The starting design was a 72-residue helical minibinder, modeled against a recombinase from Bacteroidales. All structures and effects on binding described here were computed, and none was tested by experiment.

Target sequence, possibly one domain of the protein: MNEVKPKRLTIPILQQRLDQIFSEYIRLRDANDNGFCRCITCGSIWRWQAIQNGHYIDRRHIGARYDDRNCNPQCSSCNIGLRGNLDKYKRAIIEKHGVKVLEELEATKRSSEKWTTADYQEKITYYKAEVKRIRKEKGL

Starting binder: QESALEILKKVLSKEQIEVLKGVPGYPSIMEKFEKGMAGEVLKDLEKVREEAKKRGDEKLVKVAEEFMKMLR

Computed backbone of the complex, before any changes:
């Protein structure tokens, strides 16, 4: 079967691209100047390239999927093995942002928001620039 | 991206890296470091530092401490 190159990007392709650049942004945001992050739930230390972007509210909810307050570096043991380690994650969000933010994030589960291709492209452009800026700022 | 050794060269001199290479666990430490397992590397370096302190190997103590500082 021959591969066909699309003339324009579809929403699934754009979502995959935004996932990748947004994950890069989250890990770089929380890395120190030597490129090391702490897992938000267990505190283990990882190179930013080797840690995951963990979501407190599941990423199936578009209102939370790309929310900076919902996303932090998280090791695979906590993110996958402990299915998010959500008791510790909740406490970390309260400590970092307060109970009101936690309630706002929980409310995203009720959202029926739908994004257009333009919405995804706007965010991709924004986070690509943010990644470039942070990498320059931290020397990464 | 940068290799583990390239990252080390930012904080350790060539001489200090040669001191580190003399540690029996060096290959294992560098493998973990290449995998990004900085917390595990830190645990290994704590042991290296304590053993070096016990035998008065002050060069190795300093090398271990500089490496550990980078990870925090």
């Amino acid at each position: 079967m021959n591969e066909v190159k699309p003339k324009r990007l579809t929403i699934p392709i754009l979502q995959q691209r935004l996932d990748q650049i947004f994950s890069e942004y989250i890990r770089l945001r929380d890395a120190n100047d030597n490129g090391f992050c702490r897992c938000i739930t267990c505190g283990s230390i990882w190179r930013w390239q080797a840690i995951q972007n963990g979501h407190y509210i599941d990423r199936r909810h578009i209102g939370a999927r790309y929310d900076d307050r919902n996303c932090n570096p998280q090791c695979s043991s906590c993110n996958i093995g402990l299915r998010g380690n959500l008791d510790k994650y909740k406490r970390a969000i309260i400590e970092k942002h307060g109970v009101k933010v936690l309630e706002e994030l929980e409310a995203t589960k009720r959202s029926s928001e739908k994004w257009t291709t333009a919405d995804y492209q706007e965010k991709i452009t924004y986070y690509k620039a943010e990644v470039k800026r942070i990498r320059k700022e931290k020397g990464l | 991206q940068e290799s583990a050794l390239e990252i080390l060269k930012k904080v350790l001199s060539k001489e200090q890296i040669e001191v580190l290479k003399g540690v029996p666990g060096y290959p294992s430490i560098m493998e973990k470091f290449e995998k990004g397992m900085a917390g595990e590397v830190l645990k290994d370096l704590e042991k290296v530092r304590e053993e070096a302190k016990k035998r008065g190997d002050e060069k190795l103590v300093k090398v271990a401490e500089e490496f550990m500082k980078m990870l925090r």

The binder sat against a patch of target strands and loops. Its Gly36, in a loop, paired backbone to backbone with target Arg47, while Ala38 and Gly39, at the start of helix 4, did the same with target Ile45. Around these hydrogen bonds, binder Met37 lay against target Trp46, Ala38 nestled among target Phe36, Ile45 and Trp46, and binder Phe33 and Leu71 also touched Phe36. On one flank, binder Glu2 and Ile7 met target Arg47; on the other, binder Met70 and Arg72 reached target Asn34 and Asn32, respectively. Each step changed the best binder so far, called the incumbent.

Step 1 was F33W, which one would expect to bind more weakly than the starting design. Binder Phe33, in helix 3, had rested against target Phe36, and with tryptophan the binder could not be placed reliably. The larger ring may not have fitted the available space.

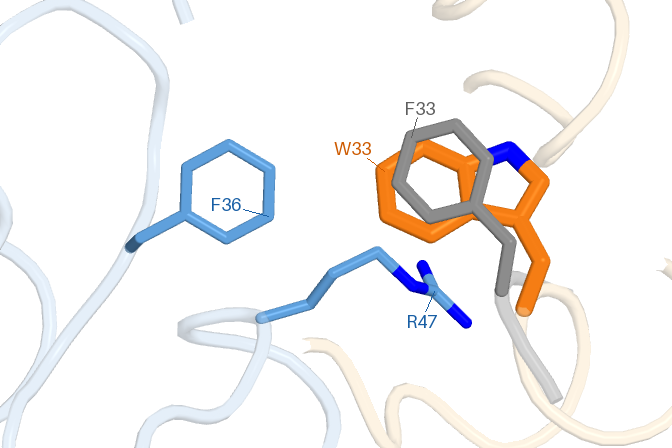
F33W is shown with target Phe36 and Arg47, with the old side chain gray, the new one orange and target residues blue, as in all close-ups. Dashes in these pictures mark polar contacts in a single prediction; only those that persist from model to model count as bonds in the text.

Step 2, G39L, was predicted to destabilize the complex severely. Binder Gly39 had paired with the backbone of target Ile45, and the variant had no dependable binding mode. A bulky, branched side chain probably crowded the close approach of the two backbones.

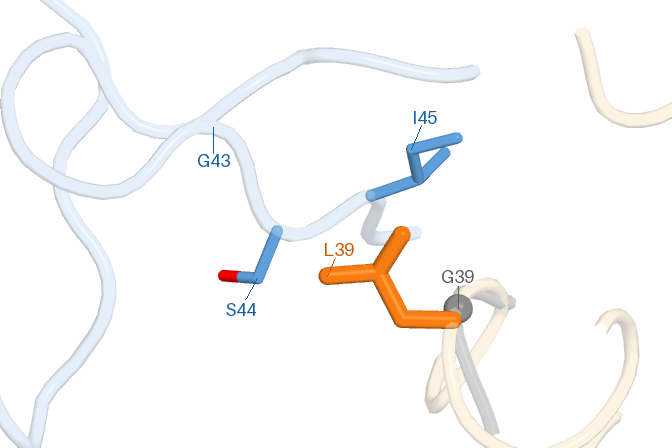
G39L is laid onto the earlier design's pose, beside target Gly43, Ser44 and Ile45.

In step 3, K10M was computed to be strongly negative for binding. Lys10, in binder helix 1, had made no steady contact with the target, yet the variant's placement became uncertain. The contacts did not explain this loss.

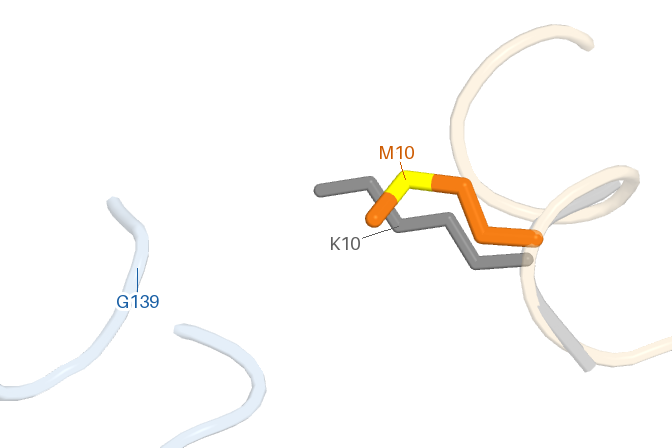
K10M is laid onto the earlier design's pose, with target Gly139.

The G36M variant of step 4 was predicted to bind far less avidly than the incumbent. Binder Gly36 had bonded to the backbone of target Arg47, and no convincing complex emerged with methionine. Glycine takes little room and permits backbone angles that other residues resist, and either property may have mattered in this loop.

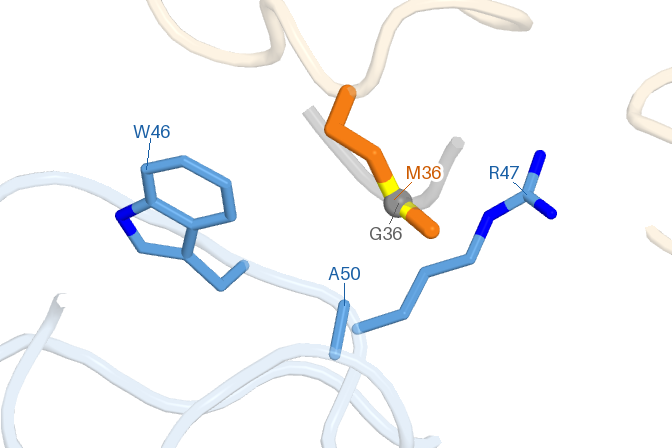
G36M is shown with target Trp46, Arg47 and Ala50.

Step 5 combined A38I and R72F, which made for a worse predicted binder. Ala38 had fitted among target Phe36, Ile45 and Trp46, and the binder's terminal Arg72 had made a backbone hydrogen bond to target Asn32. The variant could not be positioned with confidence. Isoleucine may have overfilled the alanine's niche, but neither change was tried alone.

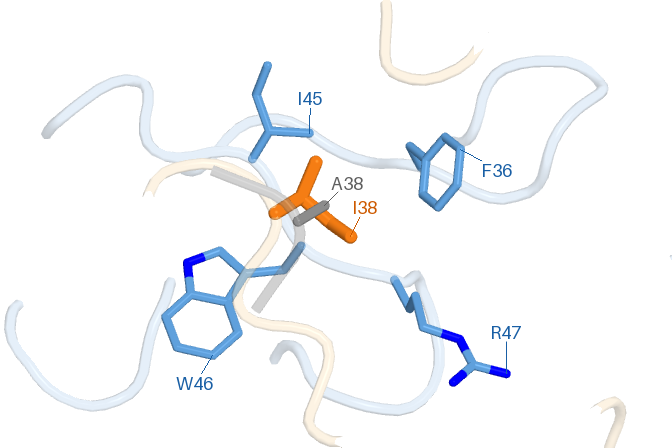
A38I is shown with target Phe36, Ile45, Trp46 and Arg47.

Step 6 was I7L, which one would expect to bind more tightly than the incumbent, still the starting design. Both side chains lay against target Arg47 from helix 1, so the contacts offered no clear explanation. Leucine generally suits a helix better than isoleucine, which may have helped. I7L was carried forward.

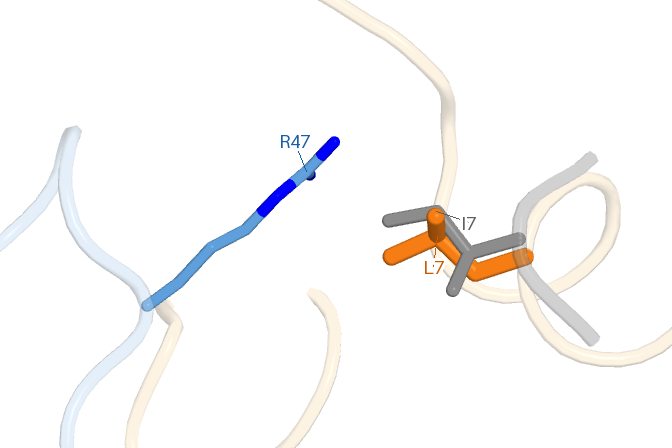
I7L is shown with target Arg47.

The modeled outcome of step 7, L71Y, was a greatly destabilized complex. Leu71, in binder helix 5, had touched target Phe36, whereas the tyrosine variant found no well-defined seat. A long, rigid ring with a polar tip was plausibly a poor match for this hydrophobic spot.

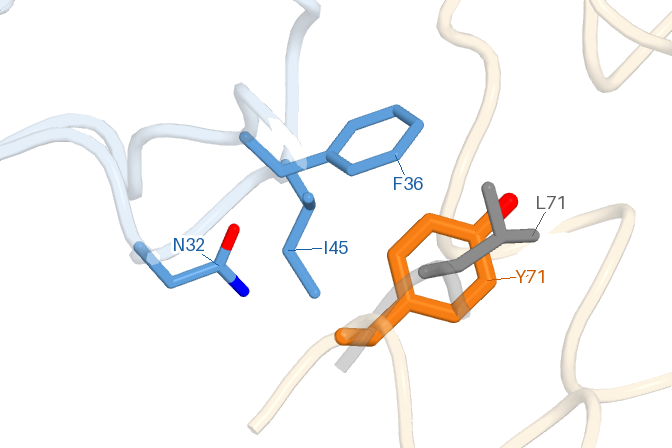
L71Y is shown with target Asn32, Phe36 and Ile45.

Step 8 paired V19K with M37P, and the computed outcome was strongly negative for binding. Val19, in binder helix 2, had no lasting target contact, while Met37 had leaned on target Trp46. The variant's position was unresolved. Proline restricts the backbone and could have distorted the binding loop, although this step alone could not separate the two changes.

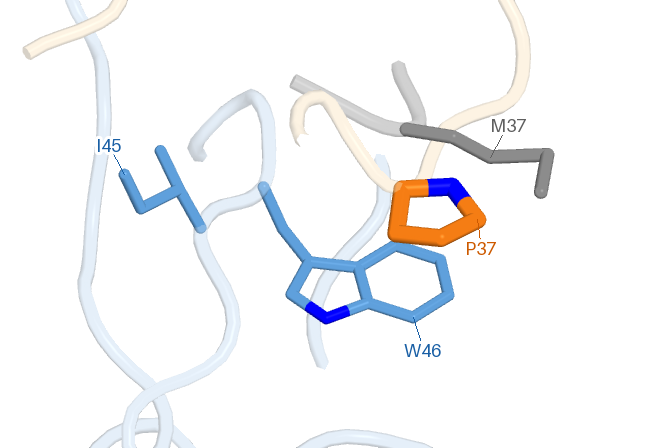
M37P is shown with target Ile45 and Trp46.

The G39S variant of step 9 was predicted to bind far more avidly than the incumbent. Serine kept the backbone pairing with target Ile45, added a side-chain hydrogen bond to that residue's backbone, and settled against target Ser44. Unlike leucine, it was apparently small enough to fit, and its hydroxyl could use a polar partner already close by. G39S joined I7L in the incumbent.

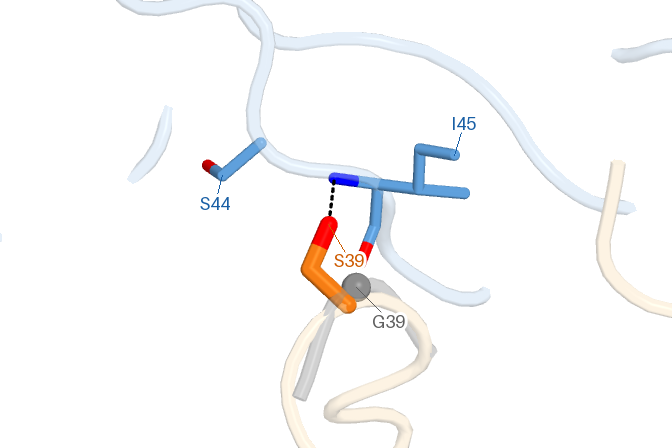
G39S is shown with target Ser44 and Ile45.

In step 10, Q1V, S39A and L71M together made for a much worse predicted binder. In the incumbent, Gln1 had touched target Gln49, Ser39 had engaged target Ser44 and Ile45, and Leu71 had met target Phe36. No trustworthy arrangement was found for the variant. Alanine lacks the hydroxyl that serine had just brought, a plausible cost, but the other changes may also have contributed.

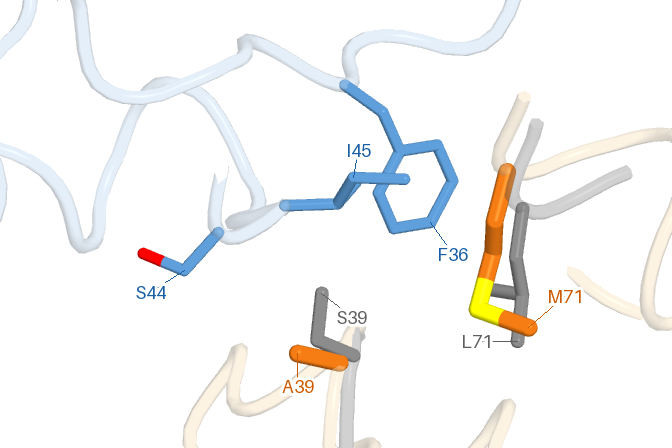
S39A and L71M are shown with target Phe36, Ser44 and Ile45.

Step 11 brought K9E and V19K, and one would expect this variant to bind more tightly than the incumbent. Neither binder position, in helices 1 and 2, held a steady target contact before or after, so any explanation, such as a more favorable spread of surface charge, remained a guess. Both changes were kept. Since V19K was acceptable here, M37P became the likelier cause of the loss in step 8.

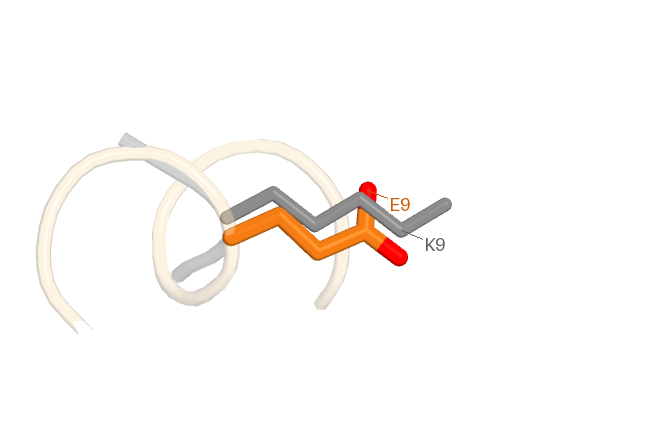
K9E is shown with no target residue close enough to be drawn.

Step 12 combined V11Y, M30A and L71I, with the predicted outcome of a more stable complex. Val11, in binder helix 1, had not engaged the target, but tyrosine reached target Asn34 and Phe36 and hydrogen-bonded to the Asn34 backbone. Binder Ile71 kept leucine's contact with target Phe36 and added target Ile45. Position 30, in helix 3, had no steady partner on the target in either form.

The interface also shifted elsewhere. Binder Phe33 and Glu34 gained backbone hydrogen bonds to target Arg47, and Phe33 now lay against it as well. Meanwhile, binder Gln1 left target Gln49, Glu2 lost its bond to target Arg47, and Met70 stopped packing against target Asn34. Fuller coverage of the hydrophobic patch may have outweighed these losses, though no single change could be credited. All three were carried forward.

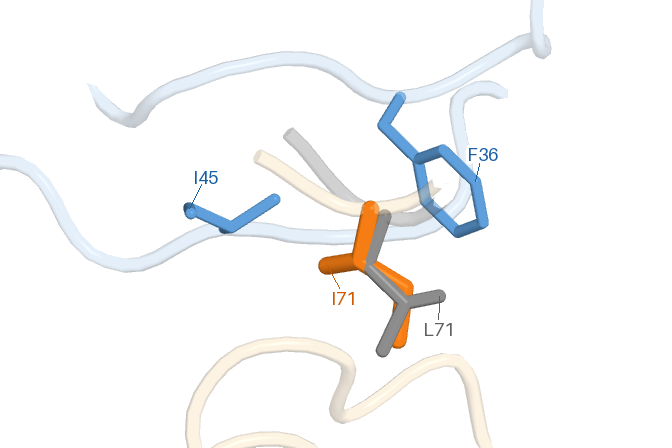
L71I is shown with target Phe36 and Ile45.

In step 13, F33E, G36W and I71Y were computed to be strongly negative for binding. Binder Phe33 had contacted target Phe36 and Arg47, Gly36 had paired with target Arg47, and Ile71 had covered target Phe36 and Ile45. The variant had no reliable placement. It put a charge beside a hydrophobic patch and added bulk at two positions where bulk had already fared badly, so any of the changes could have been responsible.

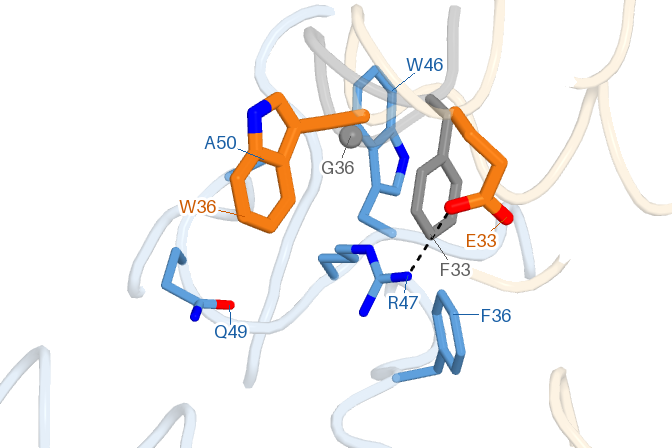
G36W and F33E are shown with target Phe36, Trp46, Arg47, Gln49 and Ala50.

The I71V variant of step 14 was expected to bind far less avidly than the incumbent. Valine, one carbon smaller, still touched target Phe36 but no longer reached target Ile45. The incumbent's backbone hydrogen bond from Arg72 to target Arg38 also disappeared. Taken with the tyrosine result, this suggested a narrow size window at binder position 71.

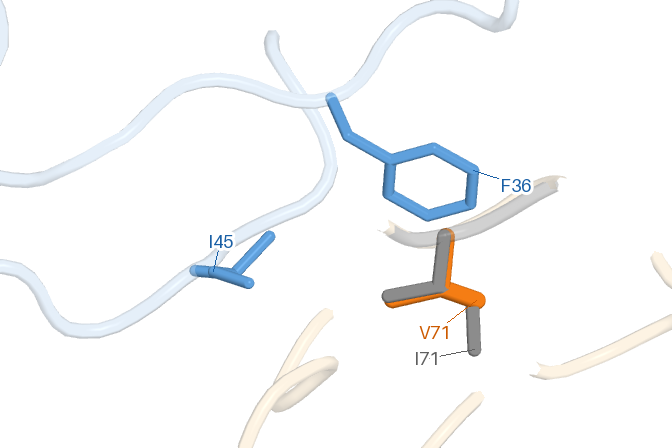
I71V is shown with target Phe36 and Ile45.

In step 15, M70L made for an essentially unchanged predicted binder, and the incumbent stayed. This helix 5 position bonded to target Asn34 through its backbone, which leucine could do as well as methionine. The bond from binder Arg72 to target Arg38 was lost again, this time without evident cost, pointing to the missing Ile45 contact as the more likely problem in step 14.

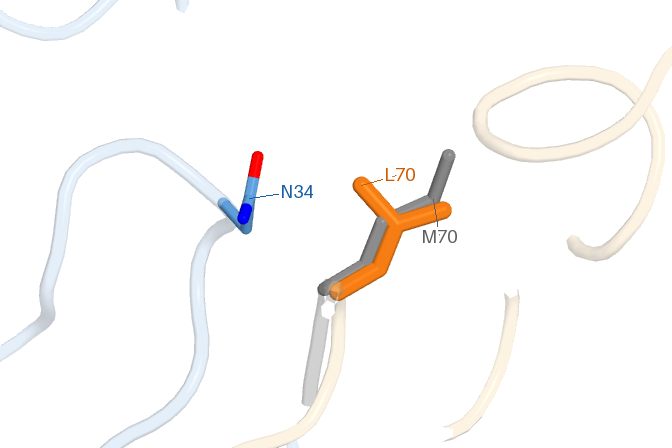
M70L is shown with target Asn34.

Step 16, G36A, was predicted to destabilize the complex greatly. Alanine touched target Arg47 but lost glycine's backbone pairing with it, and binder Phe33 no longer packed against that arginine. New backbone bonds from binder Met70 and Ile71 to target Asn32, and renewed packing of Met70 against target Asn34, did not compensate. Even a methyl group seemed enough to disturb the fit of the loop.

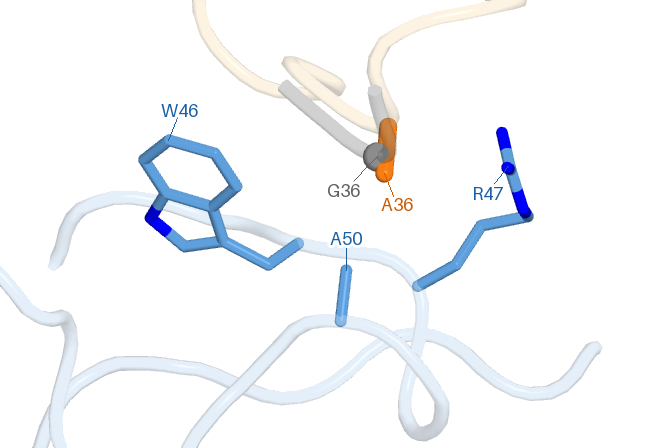
G36A is shown with target Trp46, Arg47 and Ala50.

The best design overall was therefore the one from step 12. It carried I7L, K9E, V11Y, V19K, M30A, G39S and L71I, and was predicted to bind far better than the start.

Final binder: QESALELLEKYLSKEQIEKLKGVPGYPSIAEKFEKGMASEVLKDLEKVREEAKKRGDEKLVKVAEEFMKMIR

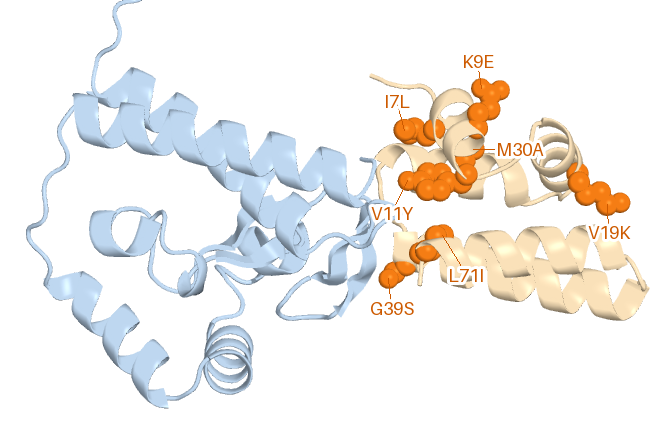
The whole final complex is shown with the target pale blue, the binder pale orange and the side chains that differ from the start as orange spheres.

Against this target, the predictions favored a binder whose residues 36 to 39 paired closely with the backbone of target Ile45 and Arg47. That meant glycine at binder position 36, methionine at 37 against target Trp46, a small alanine at 38, and serine at 39 to supply a further hydrogen bond. The evidence was firmest for positions 36 and 39, since 37 and 38 were never changed alone. Around this segment, the favored binder enclosed target Phe36 with Phe33, Tyr11 and Ile71, the last also reaching target Ile45, and set Leu7 against target Arg47. Binder position 70, acting through its backbone, accepted methionine or leucine.

The predictions disfavored every replacement tried for binder Gly36, as well as leucine at 39, tryptophan at 33, and either tyrosine or valine at 71. Proline at 37 and isoleucine at 38 were suspect on weaker evidence. They also favored keeping binder Lys10 and adopting Glu9 with Lys19, although none of these made steady contact with the target.